The target was a bacterial plasmid stabilization protein.

Target sequence: MTDYRFTSSALTELKQATLHYEEMENGLGGSFLDEVDATVARILADPNAWHPLSPRTRRCRTHRFPFGLPYQIRSTEILITAVMDLRRDPTRWKTLL

Starting antibody Fv, with its heavy chain (HC) and light chain (LC) each numbered sequentially: VH: QVQLVQSGAEVKKPGASVKVSCKASGYMFTLKRIHWVRQAPGQGLEWMGYIMPLIELTKYNEKFRGKATMTSDTSASTAYMELSSLRSDDTAVYYCARYTFHLGYFDYWGQGTTVTVSS VL: DIVMTQSPSTLSASVGDRVTITCKASQDIDTKLAWYQQKPGKAPKLLISDATSLQSGVPSRFSGSGSGTEFTLTISSLQPDDFATYFCQQHYTLPFTFGQGTKLEIK

The two are predicted to dock like this:
Amino acid sequence: MTDYRFTSSALTELKQATLHYEEMENGLGGSFLDEVDATVARILADPNAWHPLSPRTRRCRTHRFPFGLPYQIRSTEILITAVMDLRRDPTRWKTLL
Amino acid sequence: QVQLVQSGAEVKKPGASVKVSCKASGYMFTLKRIHWVRQAPGQGLEWMGYIMPLIELTKYNEKFRGKATMTSDTSASTAYMELSSLRSDDTAVYYCARYTFHLGYFDYWGQGTTVTVSS
Amino acid sequence: DIVMTQSPSTLSASVGDRVTITCKASQDIDTKLAWYQQKPGKAPKLLISDATSLQSGVPSRFSGSGSGTEFTLTISSLQPDDFATYFCQQHYTLPFTFGQGTKLEIK
């Protein structure tokens, strides 16, 4: 299980969050994206280690940033389904199940 | 399999510009920065800067600010570096390289693009 | 900027020799140092990361040591394939900086 991808909606959320942080502080968007990359690496290293949200969806949290990456384990890949701000909408994950 | 494939060698006159391409495959292009490193003939390596393709955010080594312009085309999974107002001391091999935050170093390199500036 | 200083600049050695190359950082970079090998006309090849971590596929005769400001690359028994230029690189902070290189030549 070494391949992964983001859904189109997850990519949109990733871009918007990255731009938001960069607008707040020069270089902060870069730091956020580095942490998302690190979070994906943690998911790939042990896909079953992280908090279940539903029978098919788990979530791994970023460090330093209040975000979660919901994902599904598929037969040939890990599918990242969102890039969620955990402080703004704690129930948003339910629409991604 | 990760690959970075660069455009071919260029011969230019002083005052011209050149645009070097770096096509990535085998990974999600938008998640990883692409760095540029130059090596003048018989010299060491110099880090020039990077681009984050997702938002086209760039960071330049101050030495190359105004000389180099880094861009990307996400739909083509390709990074570009344009060098302007070429001088003979811009003669070098230019590499693109992938940086992964967890690794802290360059694990995949393009084959290099030789740019020769001569009168 | 963190200045990386390699020594020696050129090293002549014979097959079978034990070879040591030194890299000094102008400030404490913890263990965030990589070593690269470069042959003429080729891109650099990563040998060692984090001062001591050998990359997959790199022969075990290569080793790295050091922390803080002083680092070494050692080749325990030099082979013909090892004649190349070697660079250190700090990966502690931007701008990333490289040593000037050490050319390892056959004696």

Every structure and binding outcome described here was computed, and none was measured.

The first candidate was HC L31D/L57H/F101M. In the starting design, HC Leu31 in CDR-H1 rested against target Tyr4 and Leu33, HC Leu57 in CDR-H2 against target Glu22, and HC Phe101 in CDR-H3 against target Asp34. In the predictions, the variant looked like a far worse binder than the starting design and was set aside. No reliable pose emerged. An aspartate near the target's acidic Asp34 and Asp37 may have been repelled, but the three swaps could not be separated.

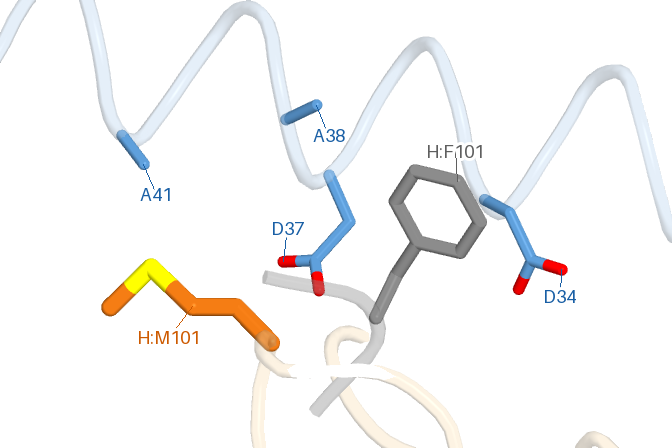
HC F101M laid onto the earlier pose, with the old side chain in gray, the new one in orange, and target Asp34, Asp37, Ala38 and Ala41 in blue. Here and below, any dashes link polar atoms that lie close in one sampled model; the text follows the consensus of the predictions, so the two can differ.

The next candidate, HC E56D/F101Y/Y105A, again replaced the phenylalanine lying on target Asp34. HC Glu56 in CDR-H2 and HC Tyr105 in CDR-H3 had no persistent contact with the target. The combination appeared beneficial to predicted binding and became the incumbent. HC Tyr101 lay on target Asp34 as its predecessor had, and the other two positions still lacked partners, so the contacts did not explain the gain.

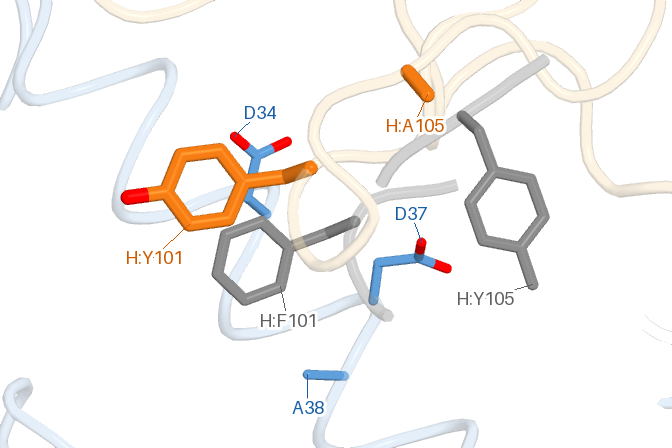
HC F101Y and Y105A, with target Asp34, Asp37 and Ala38.

LC H91S shortened a CDR-L3 residue that made no lasting contact with the target. The computed binding call was essentially no change, and the incumbent stayed. The serine found no partner either, consistent with a position outside the interface.

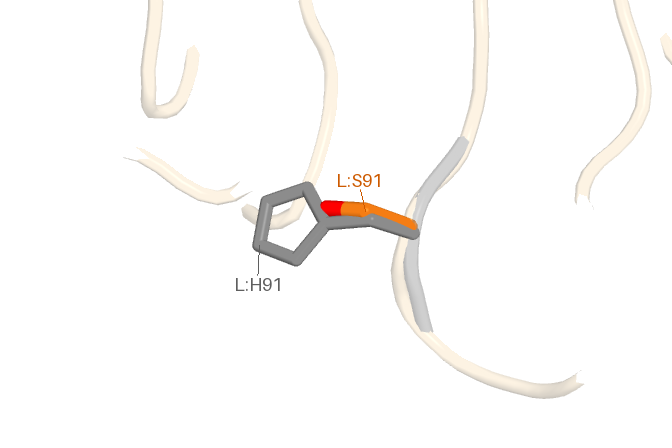
LC H91S, with the old binder laid onto the new pose and no target residue near enough to draw.

HC T30I/L54A enlarged one side chain and trimmed another. HC Thr30 in CDR-H1 had only grazed target Leu11 and Leu33, whereas HC Leu54 in CDR-H2 had lain across target Leu14, Lys15, Thr18 and Leu33. With these swaps, the binder was expected to bind more tightly, and both were carried forward. HC Ile30 now met target Leu14, HC Ala54 kept only target Leu33, and HC Tyr101 traded its packing against target Asp34 for Gly27. Isoleucine plausibly suited the leucine-rich helical surface better than polar threonine, and alanine may have eased crowding, although neither swap was tested alone.

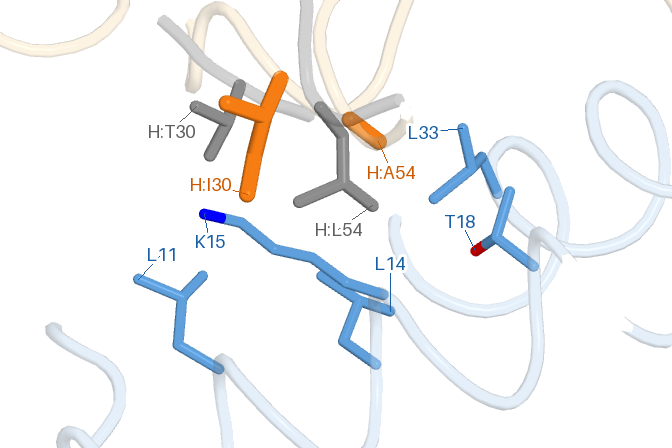
HC T30I/L54A, with target Leu11, Leu14, Lys15, Thr18 and Leu33.

LC H91S was then tried on this new background, where the histidine still had no regular partner. Benchmarked against the incumbent, the variant ranked about equally for predicted binding and was not kept. The serine again did not engage the target.

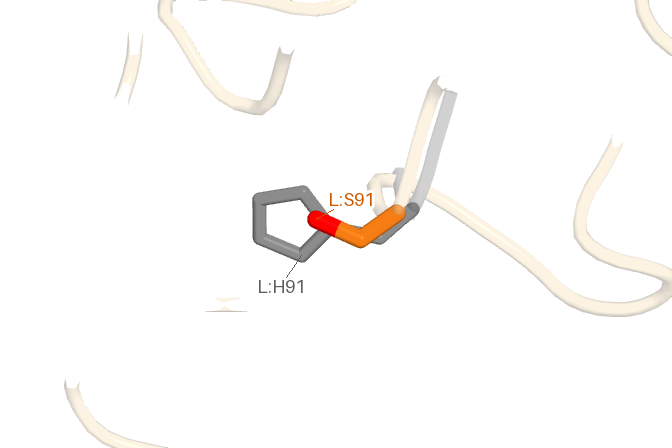
LC H91S, with no target residue within drawing range.

HC K32L/M52F replaced a CDR-H1 lysine that formed salt bridges with target Asp34 and Asp37, and a CDR-H2 methionine that leaned on target Leu33. As modelled, this variant looked like a much poorer binder than the incumbent and was dropped. It could not be placed on the target with confidence. Leucine cannot pair with carboxylates, so the loss of the positive charge was a likely cause, though the rigid phenylalanine may also have fitted badly.

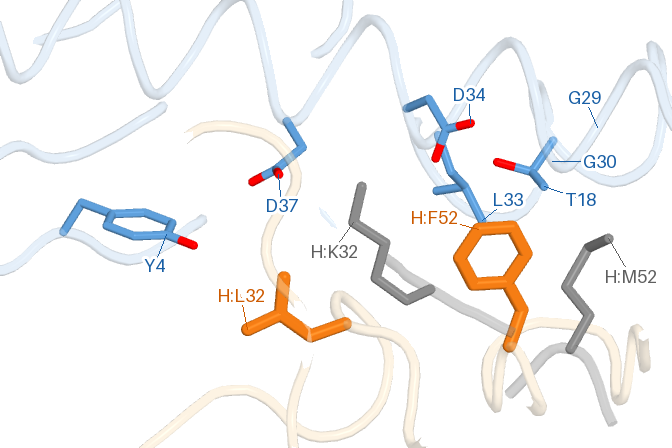
HC K32L/M52F, with target residues including Gly30, Leu33, Asp34 and Asp37.

Another candidate combined HC H102R with LC H91S. HC His102 in CDR-H3 made a backbone hydrogen bond to target Asp34, while LC His91 remained unengaged. The pair appeared inconsequential for predicted binding and was not adopted. HC Arg102 kept the backbone bond but added no salt bridge, which suggested that the main chain mattered more here than the side chain.

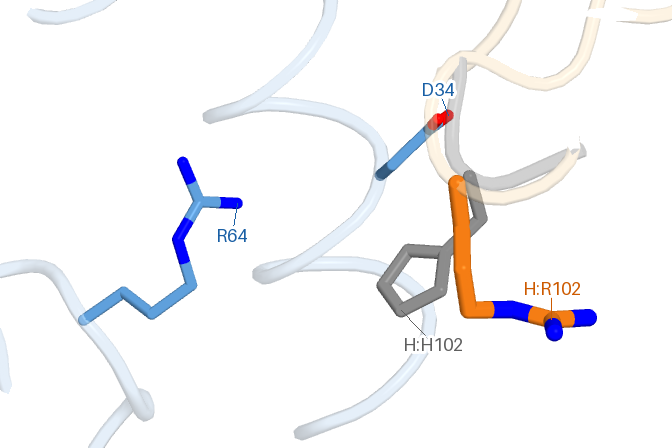
HC H102R, with target Asp34 and Arg64.

HC A54S/L57Q made two CDR-H2 positions polar. The alanine had touched target Leu33, and the leucine target Glu22. The predicted call against the target was no real change, leaving the incumbent in place. HC Ser54 only brushed target Lys15, Thr18 and Leu33, while HC Gln57 still rested on target Glu22. Both sites seemed to tolerate a polar residue of similar size.

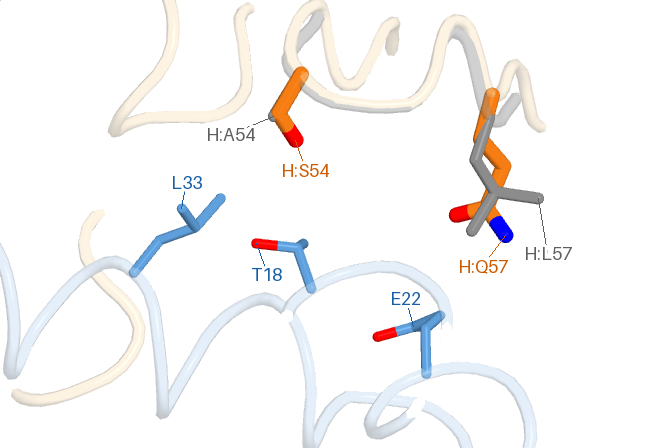
HC A54S/L57Q, with target Thr18, Glu22 and Leu33.

HC M28F/L31Y/K32H put three rings into CDR-H1. In the incumbent, HC Met28 covered the target's strand residues Tyr4 and Phe6, HC Leu31 sat against target Leu14 and Asp37, and HC Lys32 bridged target Asp34 and Asp37. With these swaps, the binder was expected to bind far less tightly, and none was retained. HC Phe28 contacted target Phe6 and Leu11. HC Tyr31 hydrogen-bonded to target Tyr4 and pressed against it as well as Phe6, Val36 and Asp37. HC His32, however, scarcely reached the two aspartates. Histidine is shorter than lysine and mostly uncharged, and the new aromatic contacts apparently could not make up for the lost salt bridges.

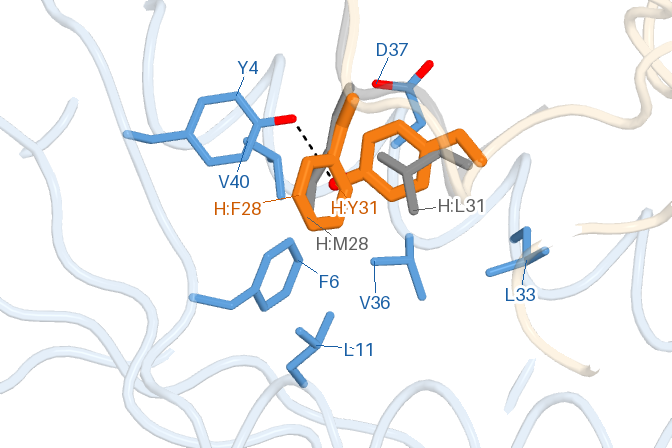
HC M28F and L31Y, with target residues including Tyr4, Phe6, Leu11, Val36 and Asp37.

HC Y101N replaced the tyrosine that lay along target Gly27, Gly30 and Ser31 and made a backbone hydrogen bond to target Asp34. Compared with the incumbent, the variant ranked about level for predicted binding, so the tyrosine stayed. HC Asn101 preserved the backbone bond and the contact with target Gly30, implying that the ring's wider footprint added little on this background.

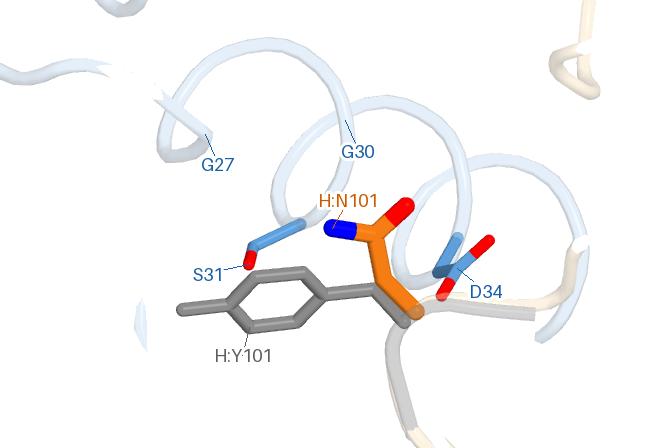
HC Y101N, with target Gly27, Gly30, Ser31 and Asp34.

HC M28L/L31W/Y101T changed the same tyrosine, together with the methionine on target Tyr4 and Phe6 and the leucine on target Leu14 and Asp37. The predictions made this variant look far weaker than the incumbent, and it was discarded. HC Trp31 hydrogen-bonded to target Tyr4 and Asp37 and spread over Phe6, Leu14, Leu33, Val36 and Asp37, but HC Leu28 kept only a glancing contact with target Tyr4. HC Thr101 made the same contacts as the tolerated asparagine, so the cause more probably lay in CDR-H1. Branched leucine may have lacked methionine's reach, or tryptophan may have been too bulky despite its many contacts.

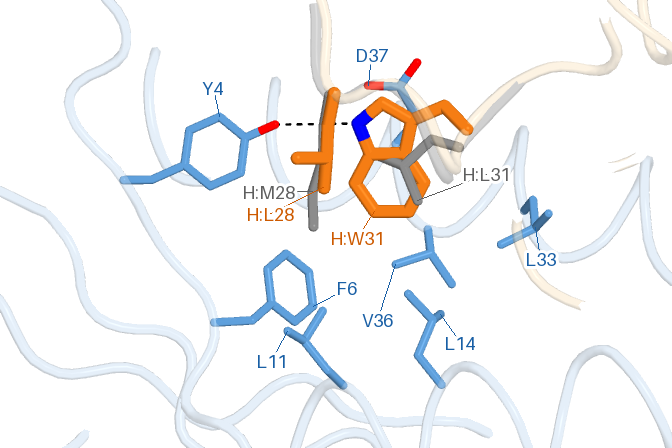
HC M28L and L31W, with target residues including Tyr4, Phe6, Leu14, Leu33 and Asp37.

HC R33D reversed the charge of a CDR-H1 residue that had no stable contact with the target. The swap appeared favorable for computed binding and gave the new incumbent. HC Asp33 did not engage the target either, but contacts formed elsewhere. HC Lys59 in CDR-H2 hydrogen-bonded to target Asn26, HC Tyr101 regained its packing against target Asp34, and HC His102 added a hydrogen bond to that aspartate. The effect was thus probably indirect, perhaps because exchanging a long cation for a short anion let the neighboring loops settle closer to the target.

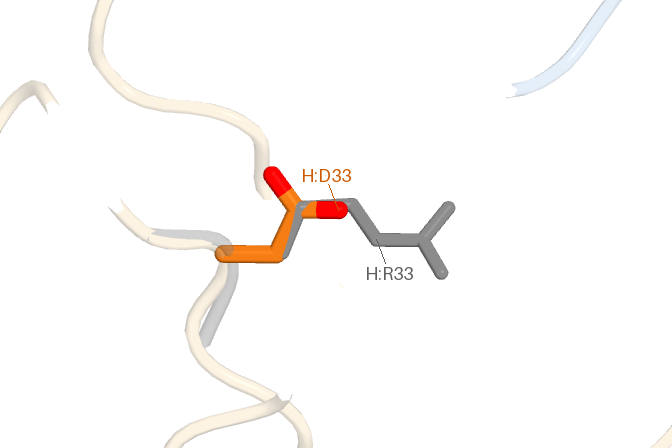
HC R33D, with no target residue close enough to show.

HC H102Y replaced the histidine that now held target Asp34 through both the backbone bond and the added hydrogen bond. The modelled binding call was no appreciable change, and the histidine was retained. HC Tyr102 kept only the backbone bond, again suggesting that the side chain at this position counted for little.

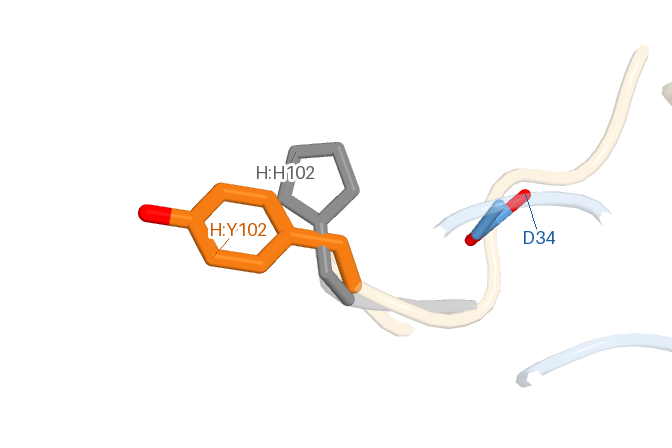
HC H102Y, with target Asp34.

HC K32R/A54P/T100R altered all three heavy-chain CDRs. The lysine had paired with target Asp34 and Asp37, the alanine had touched target Leu33, and HC Thr100 in CDR-H3 had just skimmed target Asp34. With these swaps, the binder was expected to bind less tightly, and the incumbent stood. HC Arg32 maintained the salt bridges, HC Pro54 still met target Leu33, and HC Arg100 hardly engaged target Asp34. The contacts offered no clear explanation, although proline could have strained CDR-H2, or the larger arginines could have been hard to accommodate.

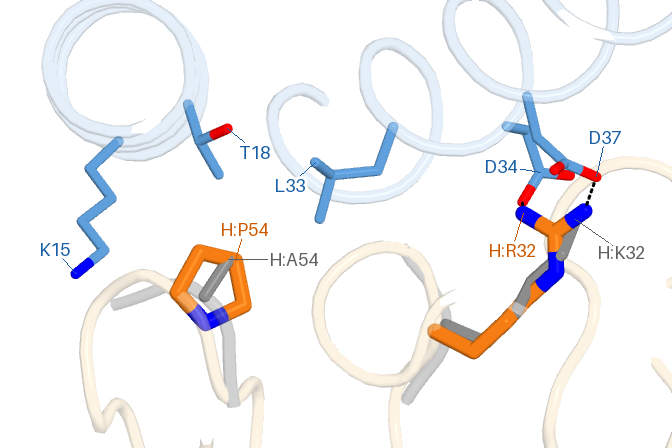
HC K32R and A54P, with target Lys15, Thr18, Leu33, Asp34 and Asp37.

HC L31Y/L57Y exchanged two leucines for tyrosines, the first where the binder met target Leu14 and Asp37 and the second where it met target Glu22. Set against the incumbent, the variant ranked lower for predicted binding and was rejected. HC Tyr31 hydrogen-bonded to target Tyr4 and lay against Tyr4, Phe6 and Asp37, but left Leu14. HC Tyr57 stayed on target Glu22. Nearby, HC Met52 shifted from target Leu33 to Glu22, HC Lys32 lost its packing against target Asp37, and HC Lys59 lost its bond to target Asn26. The larger rings seemed to have been accommodated at their neighbors' expense.

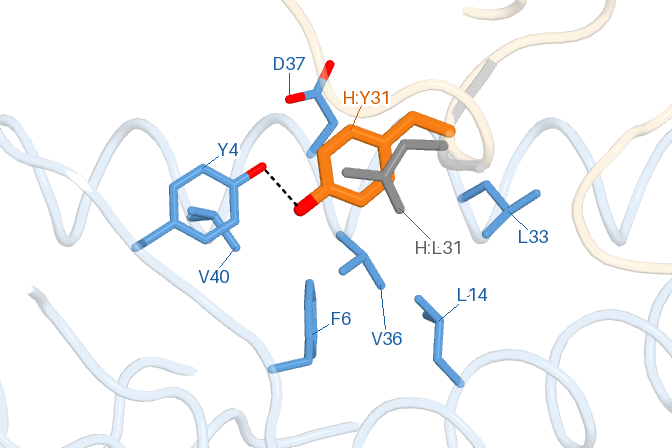
HC L31Y, with target residues including Tyr4, Phe6, Leu14 and Asp37.

HC A54Y/I55S/Y101L replaced the alanine on target Leu33, a CDR-H2 isoleucine spanning target Thr18, Leu19 and Glu22, and the tyrosine along target Gly27, Gly30, Ser31 and Asp34. By prediction, the variant looked like a far worse binder than the incumbent and was not taken up. Its pose was too uncertain for contacts to be assigned. Tyrosine may have overfilled HC position 54, and serine would have offered the helix little nonpolar surface, but no single swap could be blamed.

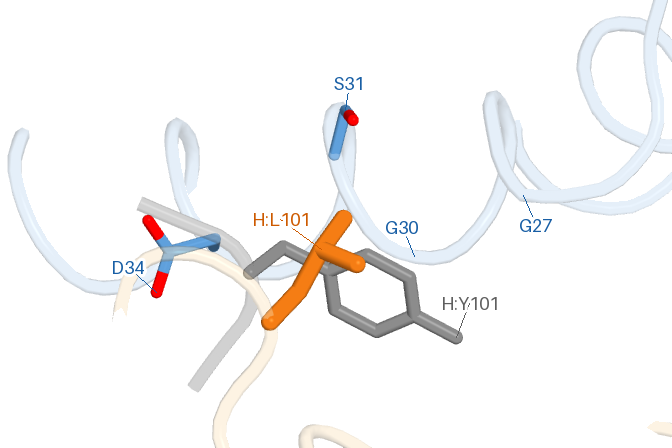
HC Y101L, with target Gly27, Gly30, Ser31 and Asp34.

The best design overall carried HC T30I/R33D/L54A/E56D/F101Y/Y105A and an unchanged light chain. It was predicted to bind far better than the starting design, through a confidently modelled interface.

Final sequence: VH: QVQLVQSGAEVKKPGASVKVSCKASGYMFILKDIHWVRQAPGQGLEWMGYIMPAIDLTKYNEKFRGKATMTSDTSASTAYMELSSLRSDDTAVYYCARYTYHLGAFDYWGQGTTVTVSS VL: DIVMTQSPSTLSASVGDRVTITCKASQDIDTKLAWYQQKPGKAPKLLISDATSLQSGVPSRFSGSGSGTEFTLTISSLQPDDFATYFCQQHYTLPFTFGQGTKLEIK

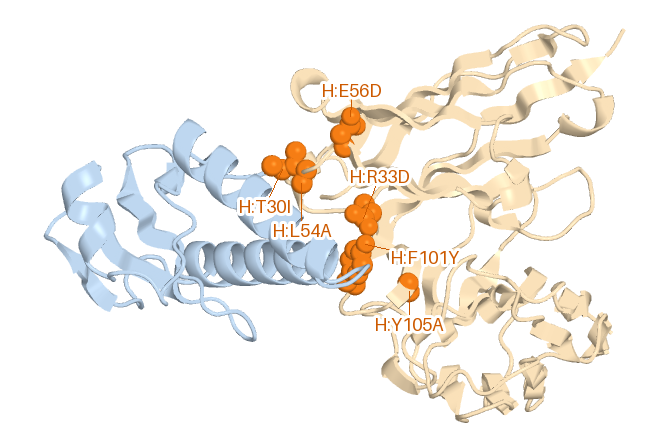
The whole final complex, with the target in pale blue, the binder in pale orange, and the side chains that differ from the start as orange spheres.

Taken together, the predictions favored a heavy-chain interface that combined a positive charge with moderately sized nonpolar side chains. The charge came from HC Lys32, opposite target Asp34 and Asp37. In CDR-H1, HC Met28 covered target Tyr4 and Phe6, while HC Ile30 and Leu31 met target Leu14. In CDR-H2, HC Met52 and a small residue at HC position 54 faced target Leu33, and HC Ile55 spanned target Thr18, Leu19 and Glu22. HC positions 101 and 102 made backbone hydrogen bonds to target Asp34 and accepted quite different side chains, and HC position 57 took leucine or glutamine. Aspartate was preferred to arginine at HC position 33, and was accompanied by a bond from HC Lys59 to target Asn26.

The predictions disfavored candidates that removed the charge at HC position 32, placed an aspartate or a large aromatic ring at HC position 31, put proline or tyrosine at HC position 54, or replaced HC Met28 or Ile55. Each of these cautions came from combined swaps and was therefore tentative. Across the series, a longer list of contacts was a poor guide to predicted binding, and side chains that preserved the salt bridges and their neighbors' fit were the safer choice.